# Designing a nanobody against a nitroreductase domain-containing protein

The target is a nitroreductase domain-containing protein from Actinomycetes.

Target sequence: MTLPFTDLNHVLTTTRSVRLRLDYDRPVPLDLVGECLQLAVQAPTGGGAEDWRWLVVGDPALKAELATLYHAAYRTHVHEPLHSAAGTGNDLVRGRLGGVDADGTVSARTARILAGAEHLAQHIGRAPYLVIPCATRPDPTTGGPGTNSALYGSLYPAIWQFNLALRARGLGTVITTLHLHHAAAVATLLGIPDGAVQITMLPVAYTLGTDFRVAARRPVRSVSYLDRWGTPLPYRDKPVDRLTGEDHR

Starting nanobody, numbered sequentially along the chain: DVQLVESGGGLVQPGGSLRLSCAASGRISSGTLIGWFRQAPGKAREFVVAIFRNRPYRDAVSLEGRFTISRDNAKNTVYLQINSLRPEDTAVYYCASMLLTSSSSRSRPESWNYWGQGTLVTVSS

The predicted pose of the binder on its target:
Amino acid sequence: MTLPFTDLNHVLTTTRSVRLRLDYDRPVPLDLVGECLQLAVQAPTGGGAEDWRWLVVGDPALKAELATLYHAAYRTHVHEPLHSAAGTGNDLVRGRLGGVDADGTVSARTARILAGAEHLAQHIGRAPYLVIPCATRPDPTTGGPGTNSALYGSLYPAIWQFNLALRARGLGTVITTLHLHHAAAVATLLGIPDGAVQITMLPVAYTLGTDFRVAARRPVRSVSYLDRWGTPLPYRDKPVDRLTGEDHR
Amino acid sequence: DVQLVESGGGLVQPGGSLRLSCAASGRISSGTLIGWFRQAPGKAREFVVAIFRNRPYRDAVSLEGRFTISRDNAKNTVYLQINSLRPEDTAVYYCASMLLTSSSSRSRPESWNYWGQGTLVTVSS
Repeated sequence: MTLPFTDLNHVLTTTRSVRLRLDYDRPVPLDLVGECLQLAVQAPTGGGAEDWRWLVVGDPALKAELATLYHAAYRTHVHEPLHSAAGTGNDLVRGRLGGVDADGTVSARTARILAGAEHLAQHIGRAPYLVIPCATRPDPTTGGPGTNSALYGSLYPAIWQFNLALRARGLGTVITTLHLHHAAAVATLLGIPDGAVQITMLPVAYTLGTDFRVAARRPVRSVSYLDRWGTPLPYRDKPVDRLTGEDHR
Repeated sequence: DVQLVESGGGLVQPGGSLRLSCAASGRISSGTLIGWFRQAPGKAREFVVAIFRNRPYRDAVSLEGRFTISRDNAKNTVYLQINSLRPEDTAVYYCASMLLTSSSSRSRPESWNYWGQGTLVTVSS
């Protein structure tokens, strides 16, 4: 089997959250998902604990039930706040998703993100697999910031490594958390014990096309500081195809 | 409100079987979990098994395959089939229900909203 993408920088710079371009009609071999999981578990894990458990859900009836819960959460926590005068939608639109234009209308970037979220909420149950990584650690609500960082810092490196492995094989996904509003119902449907913590839900499919582009990002110096908060890192962004390390030999 | 009425308890010999019934009435929604706990003399109430949208839920630490839950949606009745009964299965068996929320614990009795009065199962040689 030949990987579509073998250049590390290309995979790192073109792996996107895929909401609109998941191919729901093309089956995905389970062994291909397994290969991506085998790569994912090479990620660092705190103390070598391997506290991760990966649910791979392919059963159509279970996927439909998960999709119903996901869609219900989307309605309550995304759709309703966007149409509410009560102000909860203001944080979602005005603060976290790029805000509104000067005339109060939703920016084009924000509108595209919201359209993708709506499309995913309508179709997520059609993905060939829903992958739900869990942690087997004790109740995280008793931990402070350091404990929570260790828990999620043991899971999210593997989850992102899974995303990269998928991209390299022409597959796509998106990290989603809306189902967590119904975490106990999800856990009950899937037999997840009380002691396990659900991290995210990943719809896995081939993508419609593979021409994903480098994302627009702020210059590194505008989000990075040397030594103290607020002192900009003296680094000038380069074209992505020049991020080779050769200039510093 | 939800009302739960258990029946089917009794005296049985080791190796026997019983089917317990839980007739549920009142406000039952699609988010409702219905299940069974048991309490042996001098012991804490212990989660046995539950059913959600016709799917059984068991604790990761199973009581083996001897306990089977099922539901008759037409009668709004949940059944617990107990096979290969042992003296240590002697307990009062409670039907309970809860509305699942984002943070609901399913194995902790404190998380369950409504309880039946219980039905006694005695297993004696």

Nothing here has been assayed: every structure and every effect on binding is a model's prediction.

## p.Arg55Trp

Within the binder, p.Arg55Trp greatly increases predicted affinity for the target. Arg55, in CDR2, rests on the target's Leu62 and forms a salt bridge with Glu65. Tryptophan gives up the charge but still hydrogen-bonds to Glu65, and it spreads across Ala61, Leu62, Glu65 and Leu189. A broad ring probably covers this largely nonpolar patch better than a flexible, charged chain does. This design becomes the incumbent.

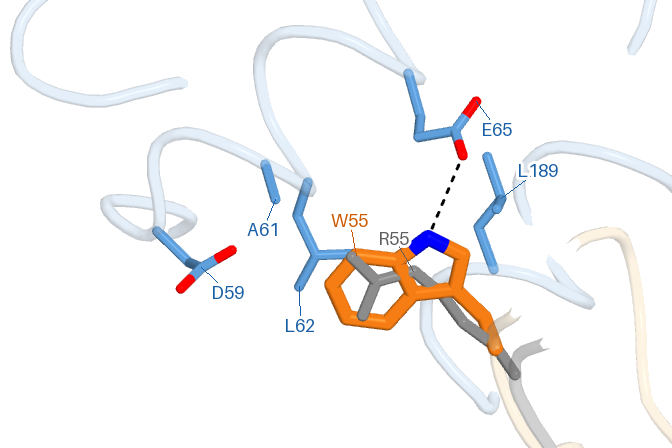
Binder p.Arg55Trp, with the old side chain in gray, the new one in orange and target residues, including Leu62, Glu65 and Leu189, in blue. Throughout, dashed lines are the polar contacts of just the one model drawn; the text counts only contacts that most of the models share.

## p.Gly31Tyr

Incorporating p.Gly31Tyr is expected to boost affinity. Gly31, in CDR1, has no lasting contact with the target, whereas tyrosine reaches its Leu69 and His182. The binder's Leu33 and Leu100 also settle against target Thr188, and its Arg106 gains a hydrogen bond to the backbone of Ala187. The ring seems to fill unused space in this pose, and the substitution is carried forward.

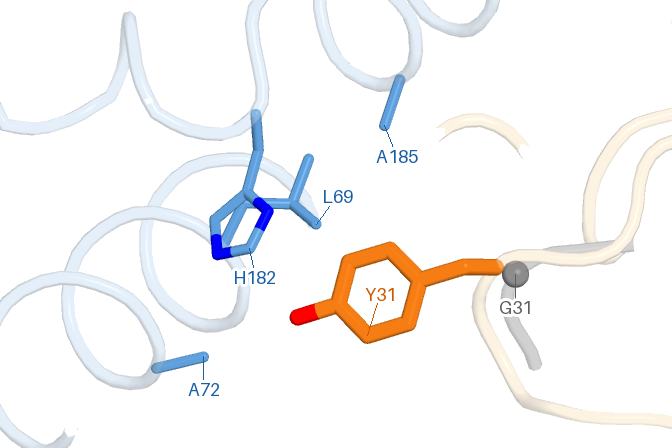
Binder p.Gly31Tyr beside target Leu69, Ala72, His182 and Ala185.

## p.Tyr57Phe

In this model, p.Tyr57Phe appears to leave the binder worse at binding the target. Either ring at this CDR2 position lies against the target's Thr188 and Gly191, so the contacts do not explain the cost of removing the hydroxyl. The incumbent keeps Tyr57.

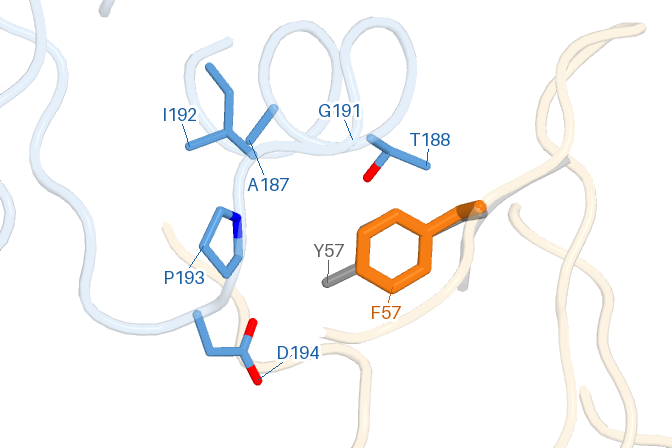
Binder p.Tyr57Phe near target Thr188, Gly191 and Pro193.

## p.Tyr31Gly, p.Tyr57Phe and p.Leu100Gly

The variant combining p.Tyr31Gly, p.Tyr57Phe and p.Leu100Gly has a higher predicted affinity than the incumbent, and its pose shifts. In CDR3, Leu100 had pressed its side chain against the target's Ala184, Ala185 and Thr188. Gly100 instead hydrogen-bonds, backbone to backbone, with Ala183 and Ala184. Phe57 moves over to target Asp194, while Gly31 only grazes the surface that tyrosine covered.

Elsewhere in the binder, Leu33 trades target Thr188 for Ala184 and Ala185, Phe52 gains Leu69, and Trp55 loses both Ala61 and its hydrogen bond to Glu65. Removing the leucine plausibly lets CDR3 approach the target helix more closely, although no single substitution can be given the credit. All three enter the incumbent, including two that the earlier designs would have argued against.

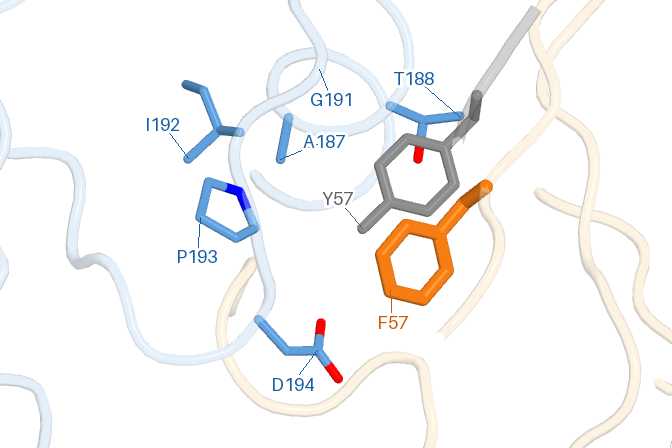
Binder p.Tyr57Phe with target Thr188, Gly191, Pro193 and Asp194.

## p.Ser30Val, p.Ser102Glu and p.Arg106Tyr

Together, p.Ser30Val, p.Ser102Glu and p.Arg106Tyr sharply decrease the binder's modelled affinity. Both serines had been marginal, and their replacements make firmer contacts: Val30 with the target's Ala72, and Glu102 through a hydrogen bond to His181.

In CDR3, Tyr106 retains hydrogen bonds to the target backbone at Ile192 and Asp194, but lacks arginine's salt bridge to Asp194 and its hydrogen bond to Thr188. Losing that charge pair is a likely cost, though it is not tested alone. The incumbent stays.

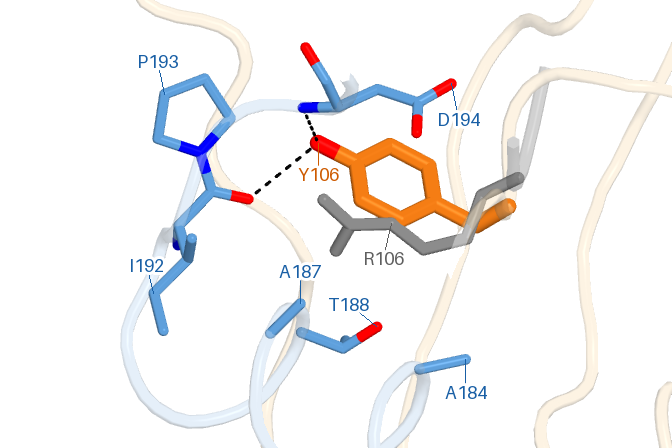
Binder p.Arg106Tyr among target Ala187, Thr188, Ile192 and Asp194.

## p.Pro56Thr, p.Thr101Val and p.Ser103Met

Introducing p.Pro56Thr, p.Thr101Val and p.Ser103Met is predicted to reduce affinity severely. The model cannot place this variant reliably, so only the old contacts offer clues. In CDR2, Pro56 skims the target's Thr188. In CDR3, Thr101 leans on His181 and Ser103 hydrogen-bonds to the backbone of Ala196. Methionine lacks the hydroxyl for such a bond, and removing proline may loosen CDR2. None of the three is kept.

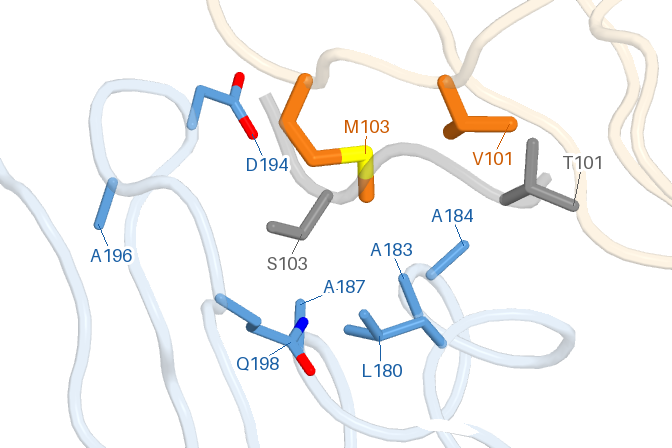
Binder p.Ser103Met and p.Thr101Val near target Leu180, Ala183, Asp194 and Ala196.

## p.Gly31Pro

In the model, p.Gly31Pro leaves the binder much worse at binding. Proline contacts the target's Leu69 and His182, which glycine only brushes, but the binder's Phe52 loses its hold on Leu189. Proline's constrained backbone may distort CDR1 and disturb the neighboring packing. Gly31 remains.

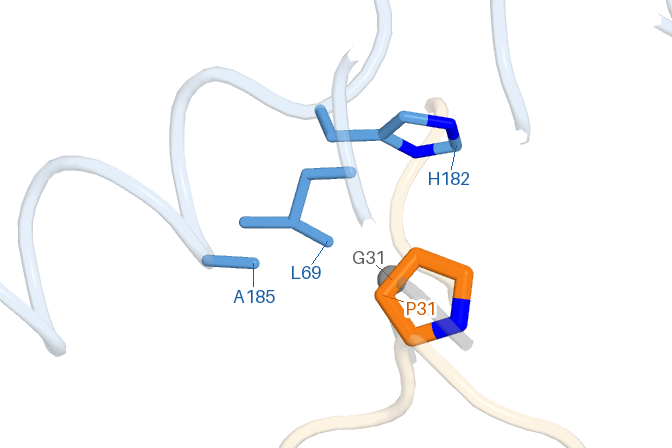
Binder p.Gly31Pro facing target Leu69, His182 and Ala185.

## p.Gly31His

The p.Gly31His variant's computed affinity is lower than the incumbent's. Histidine also reaches the target's Leu69 and His182, and the binder's Thr101 gains a backbone hydrogen bond with His181, so the contacts give no obvious reason for the decline. Since tyrosine helped here before the pose shifted, the value of a ring at position 31 may depend on the rest of the design. The incumbent is unchanged.

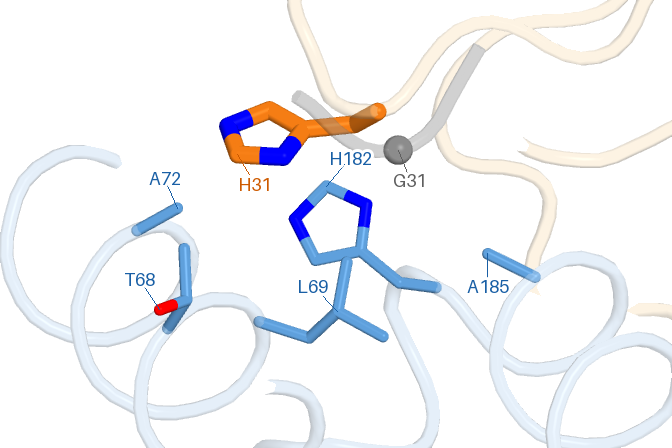
Binder p.Gly31His beside target Leu69, Ala72, His182 and Ala185.

## p.Trp55Leu, p.Ser105Thr and p.Arg106Tyr

Within the binder, p.Trp55Leu, p.Ser105Thr and p.Arg106Tyr decrease predicted affinity by a wide margin, and no dependable pose emerges. Ser105, in CDR3, hardly meets the target's Asp194, but the other two positions are heavily engaged. Leucine offers less surface than the tryptophan spanning target Leu62, Glu65, Thr188 and Leu189, and tyrosine cannot supply arginine's charge. Either loss could matter, and the design is set aside.

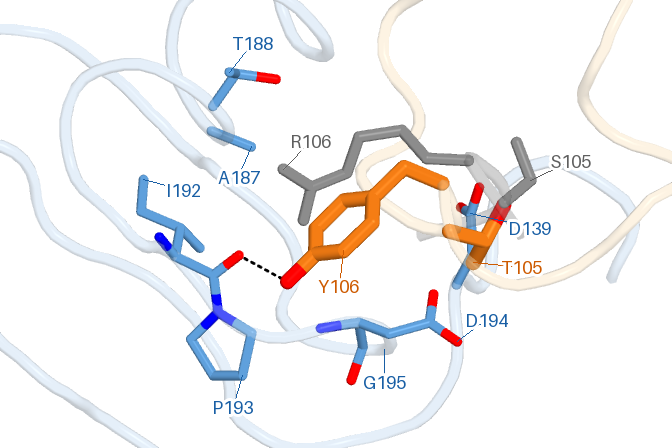
Binder p.Arg106Tyr and p.Ser105Thr near target Thr188, Ile192, Asp194 and Gly195.

## p.Phe52Asn

Incorporating p.Phe52Asn is expected to reduce affinity drastically, and the model no longer settles on a binding arrangement. Phe52, in CDR2, bridges two target helices, touching Leu69 on one and Ala185, Thr188 and Leu189 on the other. A small, polar asparagine is probably a poor match for that hydrophobic surface. Because this substitution comes alone, it is direct evidence that the modelled interface depends on Phe52, which stays.

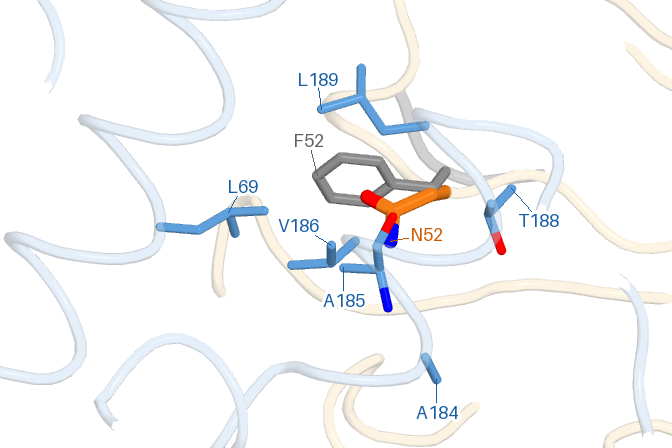
Binder p.Phe52Asn, laid onto the earlier design's pose, with target Leu69, Ala185, Thr188 and Leu189.

## p.Thr101Ala

In this model, p.Thr101Ala appears to leave the binder about as good at binding as before. Alanine touches the target's His181 just as threonine does, suggesting that the hydroxyl and extra methyl group contribute little. With no clear gain, the incumbent keeps Thr101.

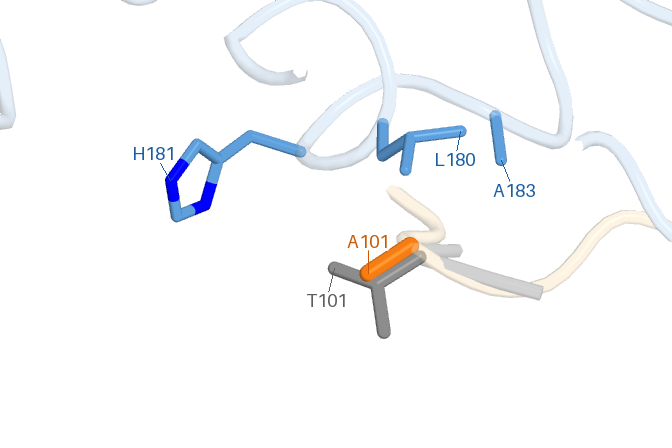
Binder p.Thr101Ala next to target Leu180, His181 and Ala183.

## p.Phe52Asn, p.Pro56Gly and p.Arg106Lys

With p.Phe52Asn, p.Pro56Gly and p.Arg106Lys, affinity is predicted to be far lower than the incumbent's, and the pose is uncertain. Lysine keeps the positive charge facing target Asp194 but has fewer hydrogen-bond donors than arginine, while glycine makes CDR2 more flexible. However, p.Phe52Asn is damaging enough alone to account for the result, so we learn little about its companions. The incumbent holds.

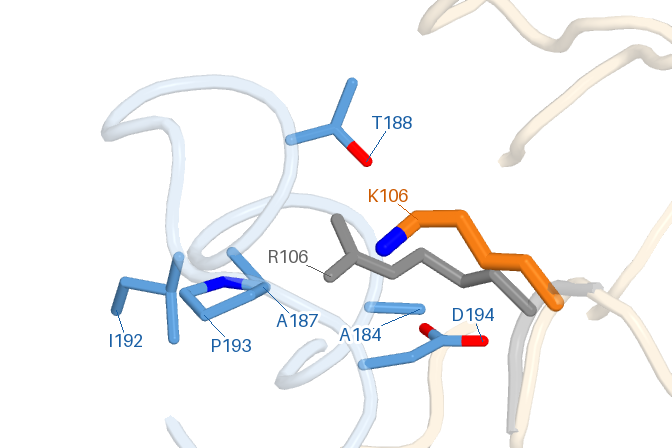
Binder p.Arg106Lys, laid onto the earlier design's pose, with target Ala187, Thr188, Ile192 and Asp194.

## p.Pro56His, p.Ser103Leu and p.Ser104Tyr

The combination of p.Pro56His, p.Ser103Leu and p.Ser104Tyr greatly decreases computed affinity. His56 is as peripheral to the target's Thr188 as proline was. Leu103 loses serine's hydrogen bond to the backbone of target Ala196 and makes only glancing contacts. Tyr104 finds a new patch at target Asp139, Pro140 and Thr141, where serine had hovered near Asp194 to Ala196. That new packing apparently fails to offset the lost bond or altered loop shapes, and the design is dropped.

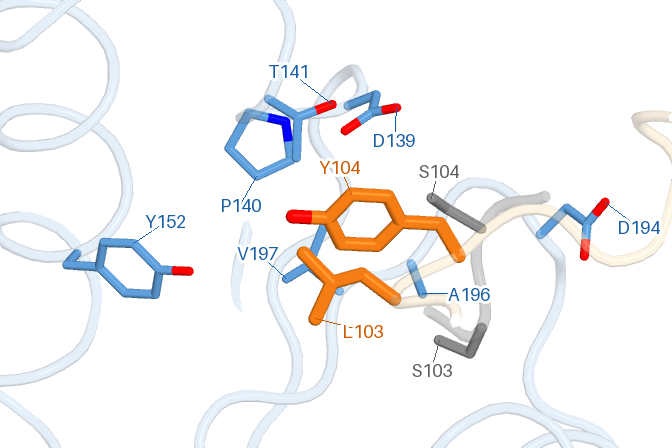
Binder p.Ser104Tyr and p.Ser103Leu near target Asp139, Pro140, Thr141 and Ala196.

## p.Trp55Tyr

Incorporating p.Trp55Tyr is predicted to leave affinity essentially unaltered. Tyrosine gives up the contact with the target's Glu65 but still covers Leu62, Thr188 and Leu189. This suggests that aromatic cover of the leucines matters more than the particular ring. Trp55 stays in the incumbent.

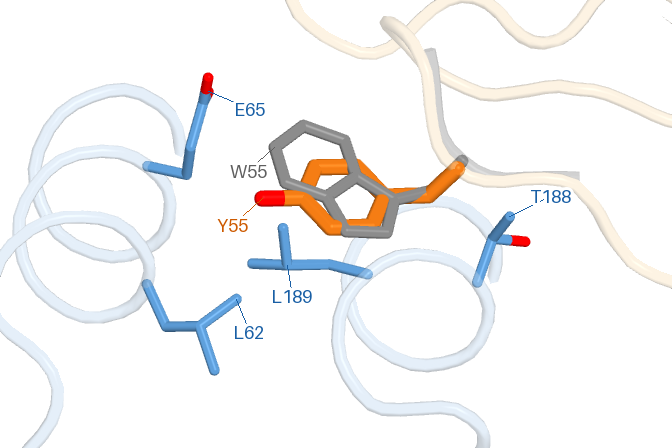
Binder p.Trp55Tyr against target Leu62, Glu65, Thr188 and Leu189.

## p.Gly31Lys, p.Phe52Tyr and p.Gly100Tyr

In the model, p.Gly31Lys, p.Phe52Tyr and p.Gly100Tyr leave the binder far worse at binding, with no trustworthy pose. Lys31 adds a charge near the target's Leu69, Tyr52 adds a hydroxyl to a ring in hydrophobic surroundings, and Tyr100 adds bulk where the binder's backbone meets target Ala183 and Ala184. Any of these could be responsible, and none is carried forward.

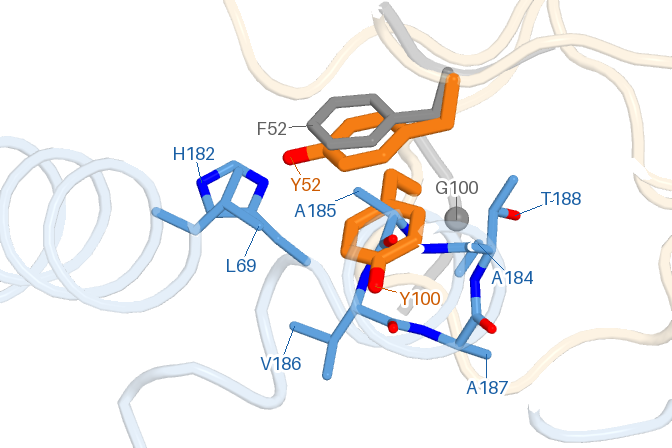
Binder p.Gly100Tyr and p.Phe52Tyr, laid onto the earlier design's pose, with target Leu69, Ala184, Ala185 and Leu189.

## p.Leu33Phe, p.Pro56Gln and p.Gly100Ile

The variant carrying p.Leu33Phe, p.Pro56Gln and p.Gly100Ile has a much lower modelled affinity than the incumbent. In CDR1, Phe33 keeps leucine's contacts with the target's Ala184 and Ala185 and adds Thr188, which Gln56, like proline, scarcely reaches. Ile100 touches target His182 but loses glycine's backbone hydrogen bonds.

The binder's Phe52 also comes away from target Thr188 and Leu189, and its Trp55 from Leu62. The added bulk at positions 33 and 100 may be propping the interface open. The incumbent stands.

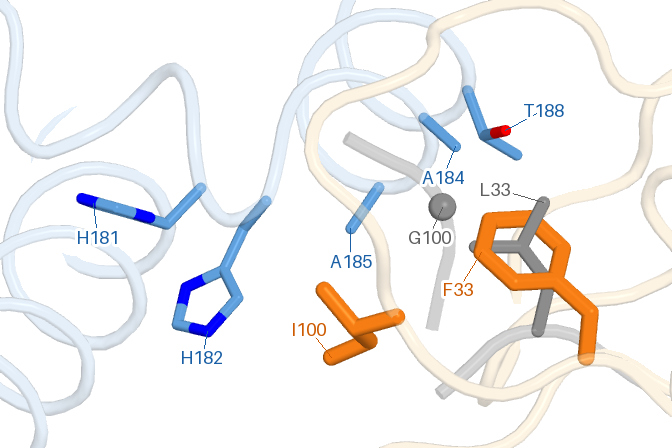
Binder p.Leu33Phe and p.Gly100Ile near target His182, Ala184, Ala185 and Thr188.

## The final design

The best design overall comes from the fourth round. It differs from the start by p.Arg55Trp, p.Tyr57Phe and p.Leu100Gly, with position 31 back at glycine. It is predicted to bind far better than the starting nanobody, and its interface is modelled with confidence.

Final sequence: DVQLVESGGGLVQPGGSLRLSCAASGRISSGTLIGWFRQAPGKAREFVVAIFRNWPFRDAVSLEGRFTISRDNAKNTVYLQINSLRPEDTAVYYCASMLGTSSSSRSRPESWNYWGQGTLVTVSS

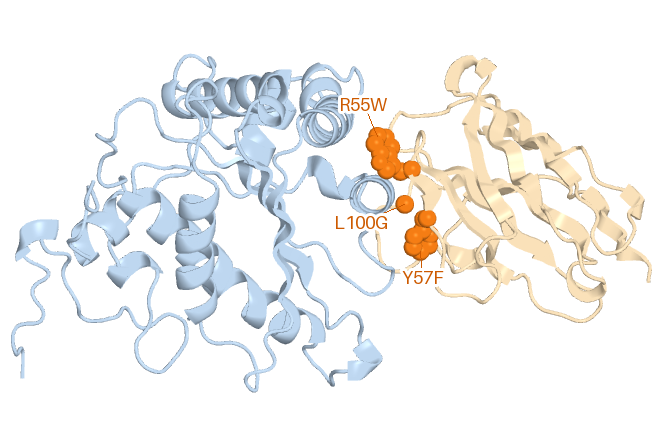
The whole final complex, with the target in pale blue, the binder in pale orange and the side chains that differ from the start as orange spheres.

## What this target wants from a binder

The predictions favor aromatic side chains over the helical surface formed by the target's Leu62, Leu69, Ala185, Thr188 and Leu189. The best-supported choices are phenylalanine at binder position 52 and tryptophan or tyrosine at 55. Beside them, the binder's Arg53 forms a salt bridge with target Glu65, although it is never varied.

In CDR3, the predictions favor close, polar contacts. Gly100 bonds to the target backbone at Ala183 and Ala184, Ser103 bonds to that of Ala196, and Arg106 and Ser107 engage Asp194. Every replacement of Gly100, Ser103 or Arg106 fares badly, but always alongside other substitutions, so these preferences are less certain. The same caveat applies to keeping Leu33 and Pro56. Position 101 accepts threonine or alanine.

The models argue against a small polar residue at 52, against proline or histidine at 31 in the final pose, and, more tentatively, against bulk at 100 and 103 or loss of the charge at 106. Preferences at 31 and 57 appear to depend on the surrounding design, so they are worth revisiting whenever the pose moves.